# A nanobody against a Photobacterium EF-hand protein

A glutamate at the center of an acidic helical patch marks this site on an EF-hand domain-containing protein from Photobacterium. Nearby lie hydrophobic side chains and a group of lysines and arginines.

Target sequence: MDSVDVEGIKRDVSHKVVDIFESFEEDNNRLPTMEEFRQLFNNEADQYIGPSETLRVKPGSVLHDKLQEREQKLWRAVNELEAEQRFLRSETY

Starting nanobody (VHH): ELQLVESGGGLVQAGGSLTVSCAASGRDFVIPDMGWSRQAPGKERELVAGITYRGRTNYADTVKGRFTISRDNAKNTLYLQMNSLKPEDTAMYYCAAIALDLDLRVTRYWGQGTQVTVSG

Modelled complex:
């Protein structure tokens, strides 16, 4: 019997957010836009989870609701992280 | 909650060197960026140096070539090696961190500061 490790998933998501920002910046010498971040994040999820059809989460389930809630928080966090990183990096201040 | 504690400040002669440190403690945070700011009496706080999780650095022009920022991600500890110190470097030095928690909350944290005084 397998249980969902919610804290492990949250930890993985938090690290993935930072990894995407750092990798993009290393390659492009700027922070990604929201659209660029979204594409990179979604591509990484497919790569690690497998084809979305085989891992489809049933609407209305507890897992589906938790994933949607996390996605909403994710986009908020990406916007806030970009703003805070500009502050610490002394850009145009 | 993340806590930042600076140490290593003190009195040093002009031309001398000093290393200040900042220990970050807390559970379940990713800390993408850390940095040092300083504030001299009567002046606004200014950013001195920053460093990303993977070690990319940035410096204020006034300290380039003299200061080196580094971090040890295993210990969540930030360092600032200050060489060729000048009286103008006298200030309270503050550690800063941007942290992302498990609930995807982004928060900027500051330490209490450590005093660096350069005489001469």
């Amino acid at each position: 019997m397998d249980s969902v490790d919610v804290e492990g998933i949250k930890r993985d998501v938090s690290h993935k957010v930072v990894d995407i920002f750092e990798s993009f910046e290393e390659d492009n010498n700027r922070l990604p836009t929201m659209e660029e971040f979204r594409q990179l994040f979604n591509n990484e999820a497919d790569q690690y989870i497998g084809p979305s059809e085989t891992l489809r989460v049933k609407p209305g389930s507890v897992l589906h609701d938790k994933l949607q809630e996390r996605e909403q928080k994710l986009w908020r966090a990406v916007n806030e992280l970009e703003a805070e990183q500009r502050f610490l990096r002394s850009e145009t201040y | 909650e993340l806590q930042l504690v600076e140490s290593g400040g003190g009195l040093v002669q002009a031309g001398g060197s000093l290393t200040v440190s900042c220990a970050a403690s807390g559970r379940d945070f990713v800390i993408p960026d850390m940095g040092w700011s300083r504030q001299a009496p009567g002046k606004e706080r200014e950013l001195v140096a920053g460093i990303t999780y993977r070690g990319r650095t940035n410096y204020a022009d006034t300290v380039k070539g003299r200061f080196t920022i580094s971090r040890d991600n295993a210990k969540n500890t930030l360092y600032l090696q200050m060489n060729s110190l000048k009286p103008e470097d006298t200030a309270m030095y503050y550690c800063a961190a941007i942290a992302l928690d498990l609930d995807l909350r982004v928060t900027r944290y500051w330490g209490q500061g450590t005093q660096v005084t350069v005489s001469g």

All structures and binding outcomes here come from computer prediction, with no laboratory measurement. Numbering is sequential along each chain and follows no antibody scheme. Each round mutates the nanobody and is compared with the working design, the best one so far.

## CDR3 and CDR2 across the helices

What happens when I98T+L100T puts two threonines in CDR3? The pair is predicted to destabilize the complex severely and is dropped. Binder I98 rests on target E84, Q85 and L88, and L100 on target S14 and V17. The variant has no reliable pose, perhaps because short, polar threonines cannot cover these surfaces.

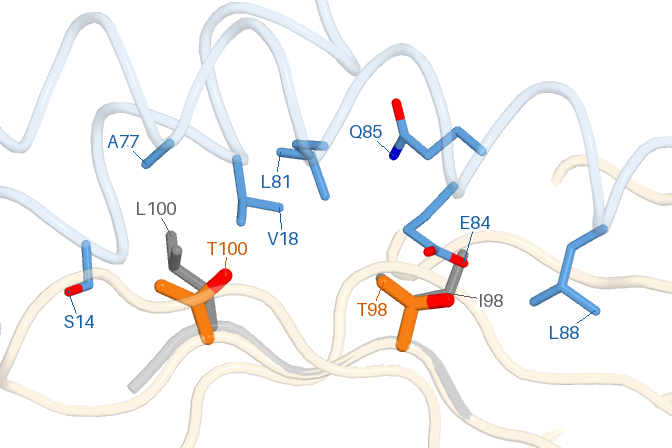
I98T+L100T overlaid on the earlier pose near target S14, E84 and L88, with old side chains gray, new ones orange and target residues blue. In every panel, a dashed line is a polar contact in that particular model; only those that persist from model to model count as bonds in the text.

How does Y53R in CDR2 fare? It ranks higher and enters the working design. The tyrosine has only a backbone hydrogen bond with target E22, whereas arginine lies against E22 and forms salt bridges to it and target D19. Binder R54 also gains a bridge to E22. Positive charge appears to suit this acidic patch.

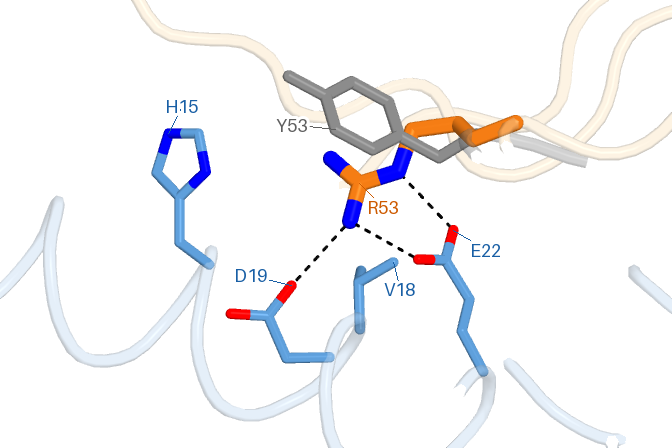
Y53R beside target D19 and E22.

What does I98S+L100H+D103T do? It ranks far lower and is set aside. The original side chains cover target E84, L88, S14 and V17 and pair with target K10. No dependable pose emerges, so lost hydrophobic packing and lost charge pairing are both possible causes.

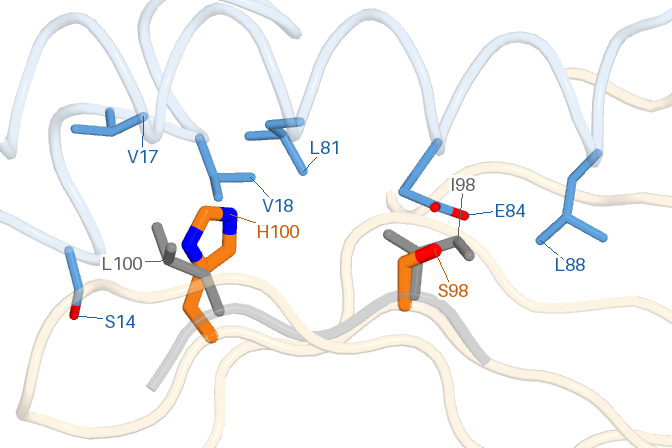
I98S+L100H overlaid on the earlier pose near target V17, E84 and L88.

And R54M+L100F? This pair is predicted to diminish binding sharply and is not kept. Methionine cannot reproduce R54's salt bridges to target E22 and E26, and phenylalanine may crowd target S14 and V17. With the variant's placement uncertain, neither explanation is established.

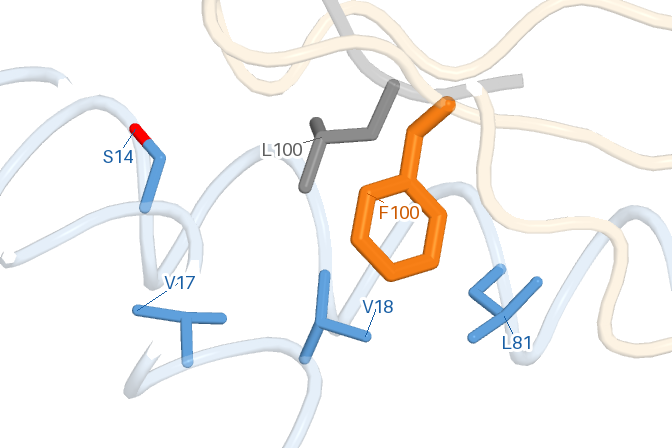
L100F among target S14, V17, V18 and L81.

What comes of R56T+L102Y? It outperforms the working design in silico, and both mutations carry forward. Tyrosine keeps leucine's contacts with target K10 and R11, adding packing against S14 and a backbone hydrogen bond to R70. Threonine gives up target E25 and N29. The broader ring plausibly outweighs that loss, though this round does not separate the two.

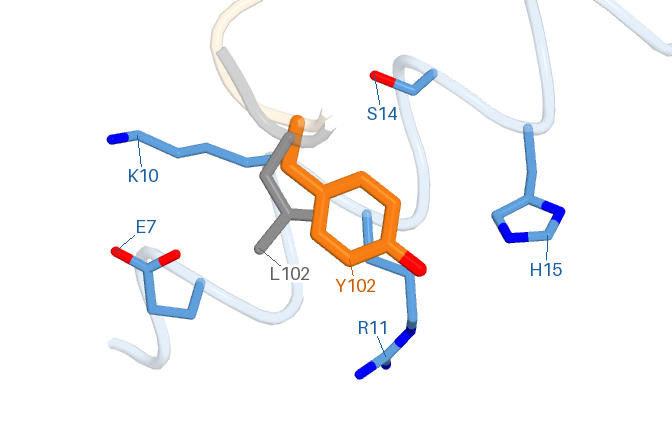
L102Y beside target K10, R11 and S14.

Where does T52R+L104F land? It ranks about level, so the working design stands. Binder R52 gains a salt bridge to target E25 but approaches the like-charged target R89. Binder F104 adds target V13 to its contacts with R70, K73 and L74. Extra contacts bring no net predicted gain here.

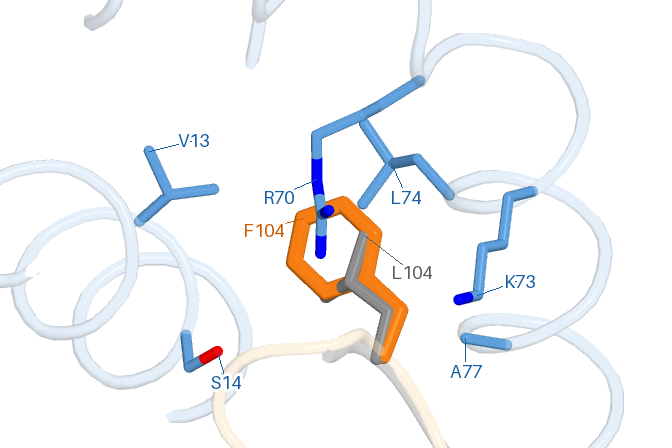
L104F among target V13, R70, K73 and L74.

## Along the CDR3 loop

What does Y102Q change? It is predicted to destabilize the complex greatly, so tyrosine stays. Glutamine still touches target K10 and R11 and gains a hydrogen bond to E7, but leaves S14. Binder D101 and D103 also lose backbone hydrogen bonds, suggesting that the ring helps seat the loop.

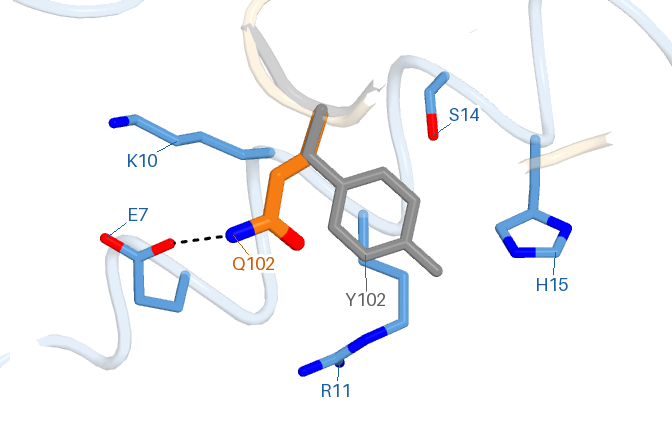
Y102Q near target E7, K10, R11 and S14.

How about D103M next door? It underperforms by a wide margin in silico and is discarded. The backbone hydrogen bond to target K73 survives, but neutral methionine loses the salt bridge to target K10. That charge pair is probably the aspartate's main contribution.

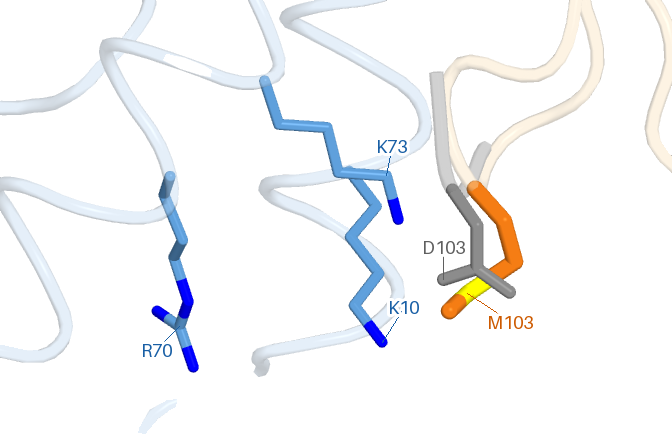
D103M near target K10, R70 and K73.

What follows from R108Y at the loop's far end? The variant ranks far lower, and arginine remains. R108 lies against target E84 and F87 and pairs with E84's charge, while tyrosine touches target L88 instead. Binder W110 also loses F87, so the cost may combine lost charge pairing and aromatic packing.

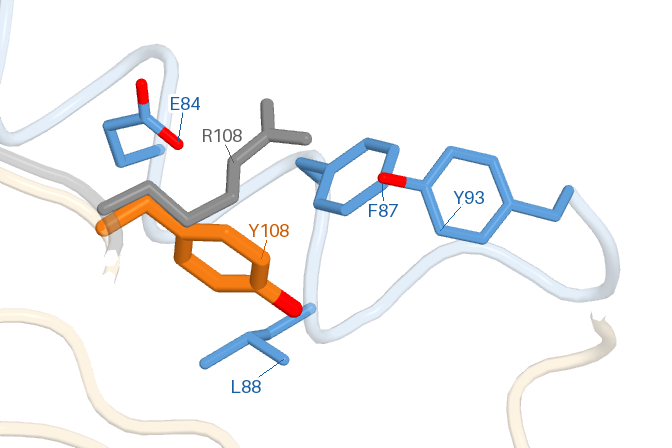
R108Y near target E84, F87 and L88.

How does D101S+L104F compare? It ranks lower and is not adopted. Serine preserves the backbone hydrogen bond to target S14, while phenylalanine trades target R70 for V13. These modest shifts do not clearly explain the decline or show which mutation causes it.

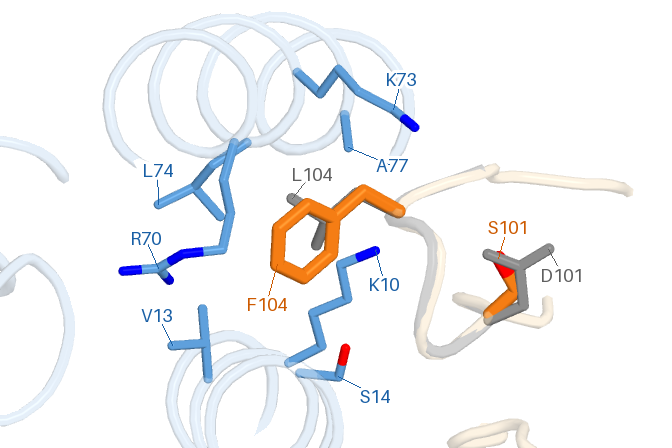
D101S+L104F near target V13, S14 and R70.

## CDR1, CDR2 and their CDR3 neighbors

What is the effect of R53M+N58S? It is predicted to diminish binding greatly, and neither mutation stays. Methionine forfeits the salt bridges to target D19 and E22, and serine loses asparagine's contact with target R89. Binder D33 again sits close to the like-charged E22. The result fits a preference for positive charge at 53, although N58S may contribute.

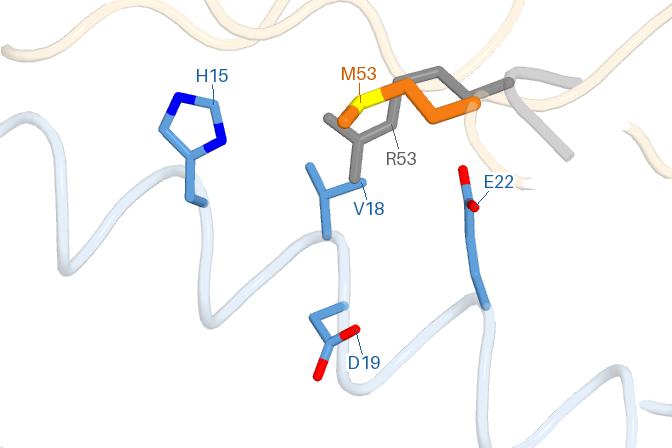
R53M beside target D19 and E22.

What about V30Y in CDR1? It ranks far lower, leaving valine in place. V30 nestles against target S14, H15 and V18, whereas the tyrosine variant cannot be placed with confidence. A large ring may not fit so close to the helix.

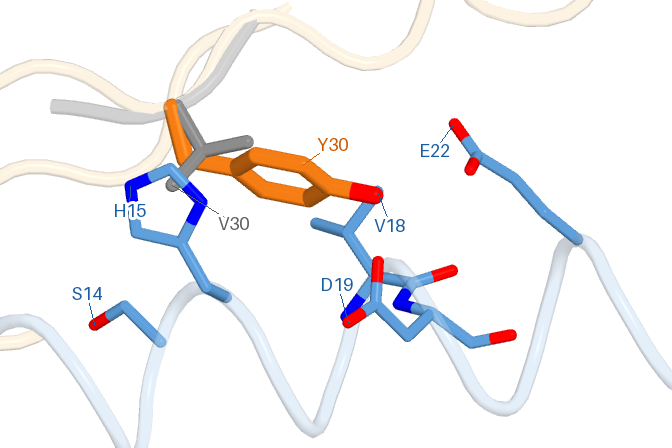
V30Y overlaid on the earlier pose near target S14, H15 and V18.

Where does D33V+R53K+R108V lead? It underperforms heavily in silico and is dropped, with no trustworthy pose. The valines remove side chains that form salt bridges to target R89 and E84, a plausible cost. Lysine preserves the charge at 53, but its own effect cannot be read from this combination.

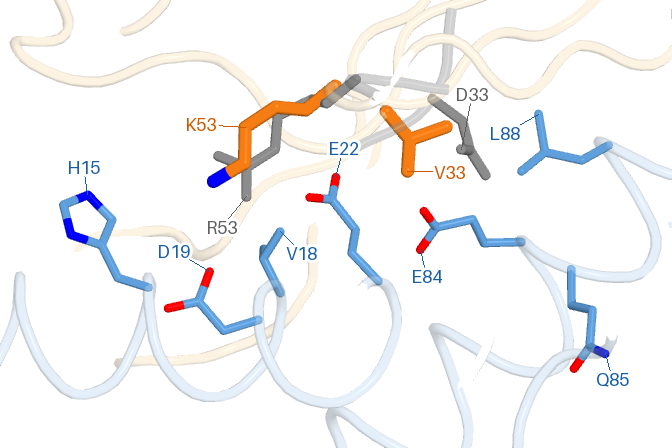
D33V+R53K near target D19, E22 and Q85.

What if Y102D places an acid near target K10 and R11? It is predicted to destabilize the complex strongly and is rejected. Aspartate touches both without forming a salt bridge, and although it hydrogen-bonds to target S14, it lies near the negative target E7. As with glutamine, binder D101 and D103 lose backbone hydrogen bonds, again suggesting that the ring supports the loop.

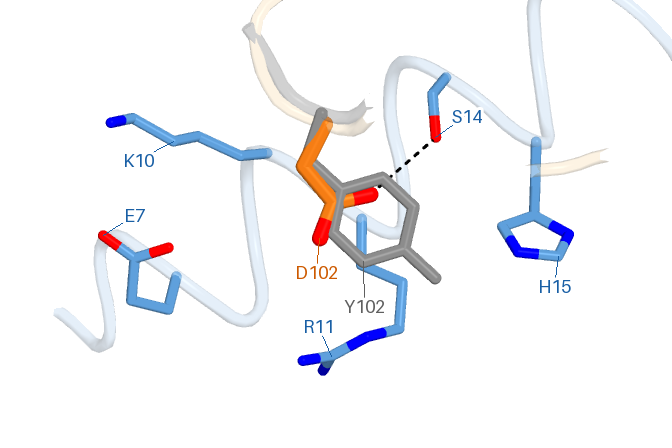
Y102D near target E7, K10, R11 and S14.

How does R54N+N58K+V106W perform? It ranks far lower, lacks a credible pose and is left behind. Asparagine removes a charge facing target E22 and E26, and lysine may repel target R89. Tryptophan may overfill valine's place among target A77, E80, L81 and E84. Any of these could be responsible.

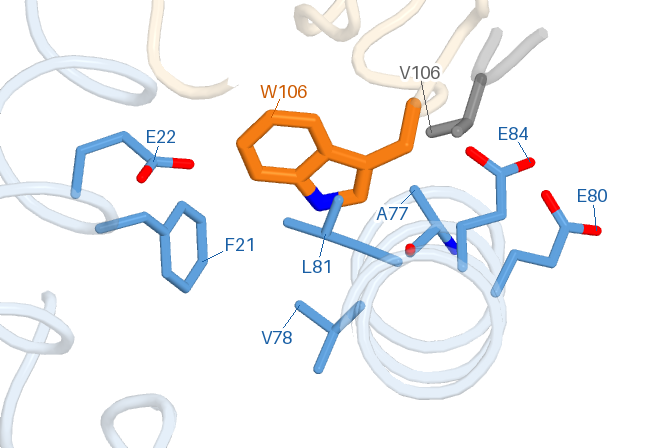
V106W among target A77, E80, L81 and E84.

## The acidic patch and the C-terminal helix

What does T52R+T56R+D101S bring? It is predicted to boost binding and becomes the working design. Where T52 only grazes target R89, R52 forms a salt bridge to target E25, despite R89's nearby positive charge. Restored R56 regains target E25 and N29, which threonine does not hold, and S101 keeps the backbone bond to target S14. Fuller pairing with the acidic patch is a likely reason, though no mutation is isolated.

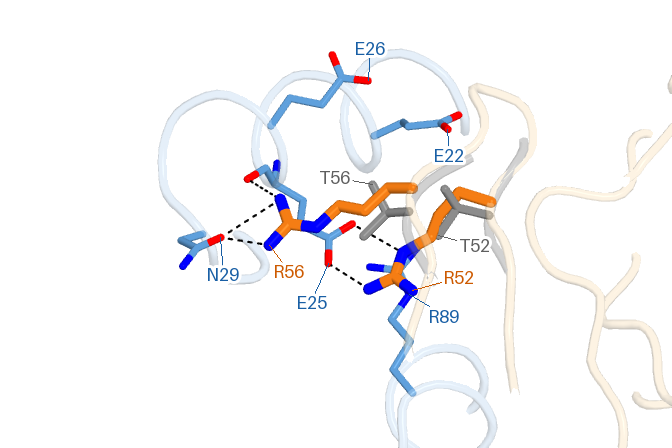
T52R+T56R near target E22, E25, N29 and R89.

What results from N58Y+I98N+R108F? The trio is predicted to diminish binding steeply and is not retained. Tyrosine loses the hydrogen bond to target L88's backbone, N98 loses packing against L88, and phenylalanine gives up the salt bridge to target E84. Binder D33 also loses its bonds to target Q85 and R89. The new contacts, including F108 against L88, apparently cannot compensate.

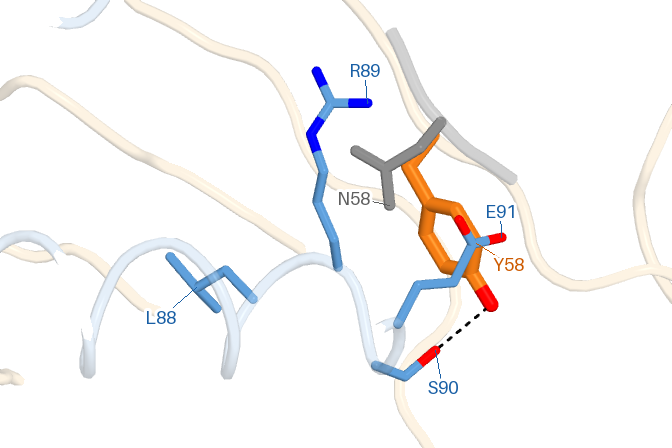
N58Y beside target L88, R89 and S90.

And how does R53F+N58W+V106L do? It underperforms in silico, so the working design holds. Phenylalanine loses the salt bridges to target D19 and E22, and leucine loses target A77. Tryptophan keeps the bond to target L88's backbone and adds packing there. Weaker charge pairing may explain the decline, but the effects are entangled.

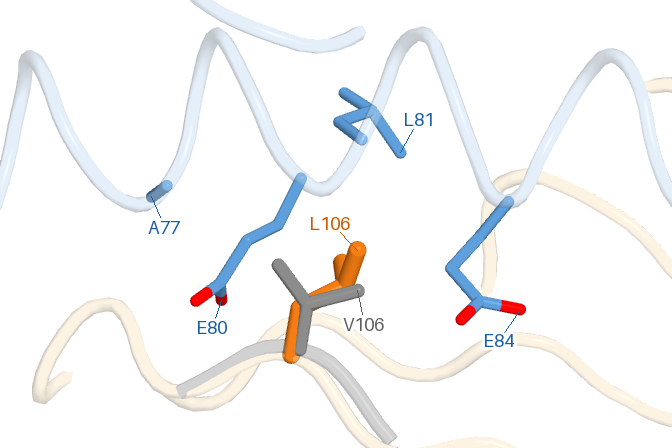
V106L among target A77, E80, L81 and E84.

## The whole interface

The best design overall carries T52R+Y53R+D101S+L102Y, with position 56 back to its original arginine. It ranks far higher than the starting nanobody, and its predicted interface is confident.

Final sequence: ELQLVESGGGLVQAGGSLTVSCAASGRDFVIPDMGWSRQAPGKERELVAGIRRRGRTNYADTVKGRFTISRDNAKNTLYLQMNSLKPEDTAMYYCAAIALSYDLRVTRYWGQGTQVTVSG

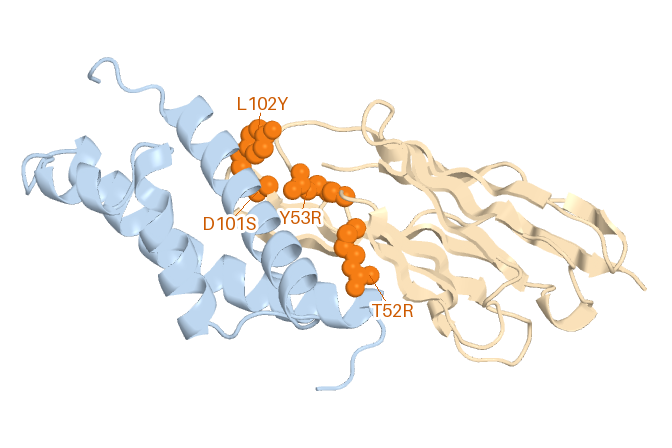
The final complex, with the target pale blue, the binder pale orange and side chains that differ from the start as orange spheres.

What does this target want from a binder? The predictions favor arginines at binder positions 52, 53, 54 and 56, facing target D19, E22, E25 and E26, with the clearest evidence at 53. In CDR3 they favor tyrosine at 102 against target K10, R11 and S14, aspartate at 103 for target K10, and arginine at 108 for target E84.

Between these anchors, they favor aliphatic side chains at binder V30, I98, L100 and V106, although the last three are tested only in combinations. The changes to avoid, on these predictions, are bulky rings or small polar groups at those packing positions, glutamine or aspartate at 102, and neutral replacements for the charges at 53, 54, 103 and 108.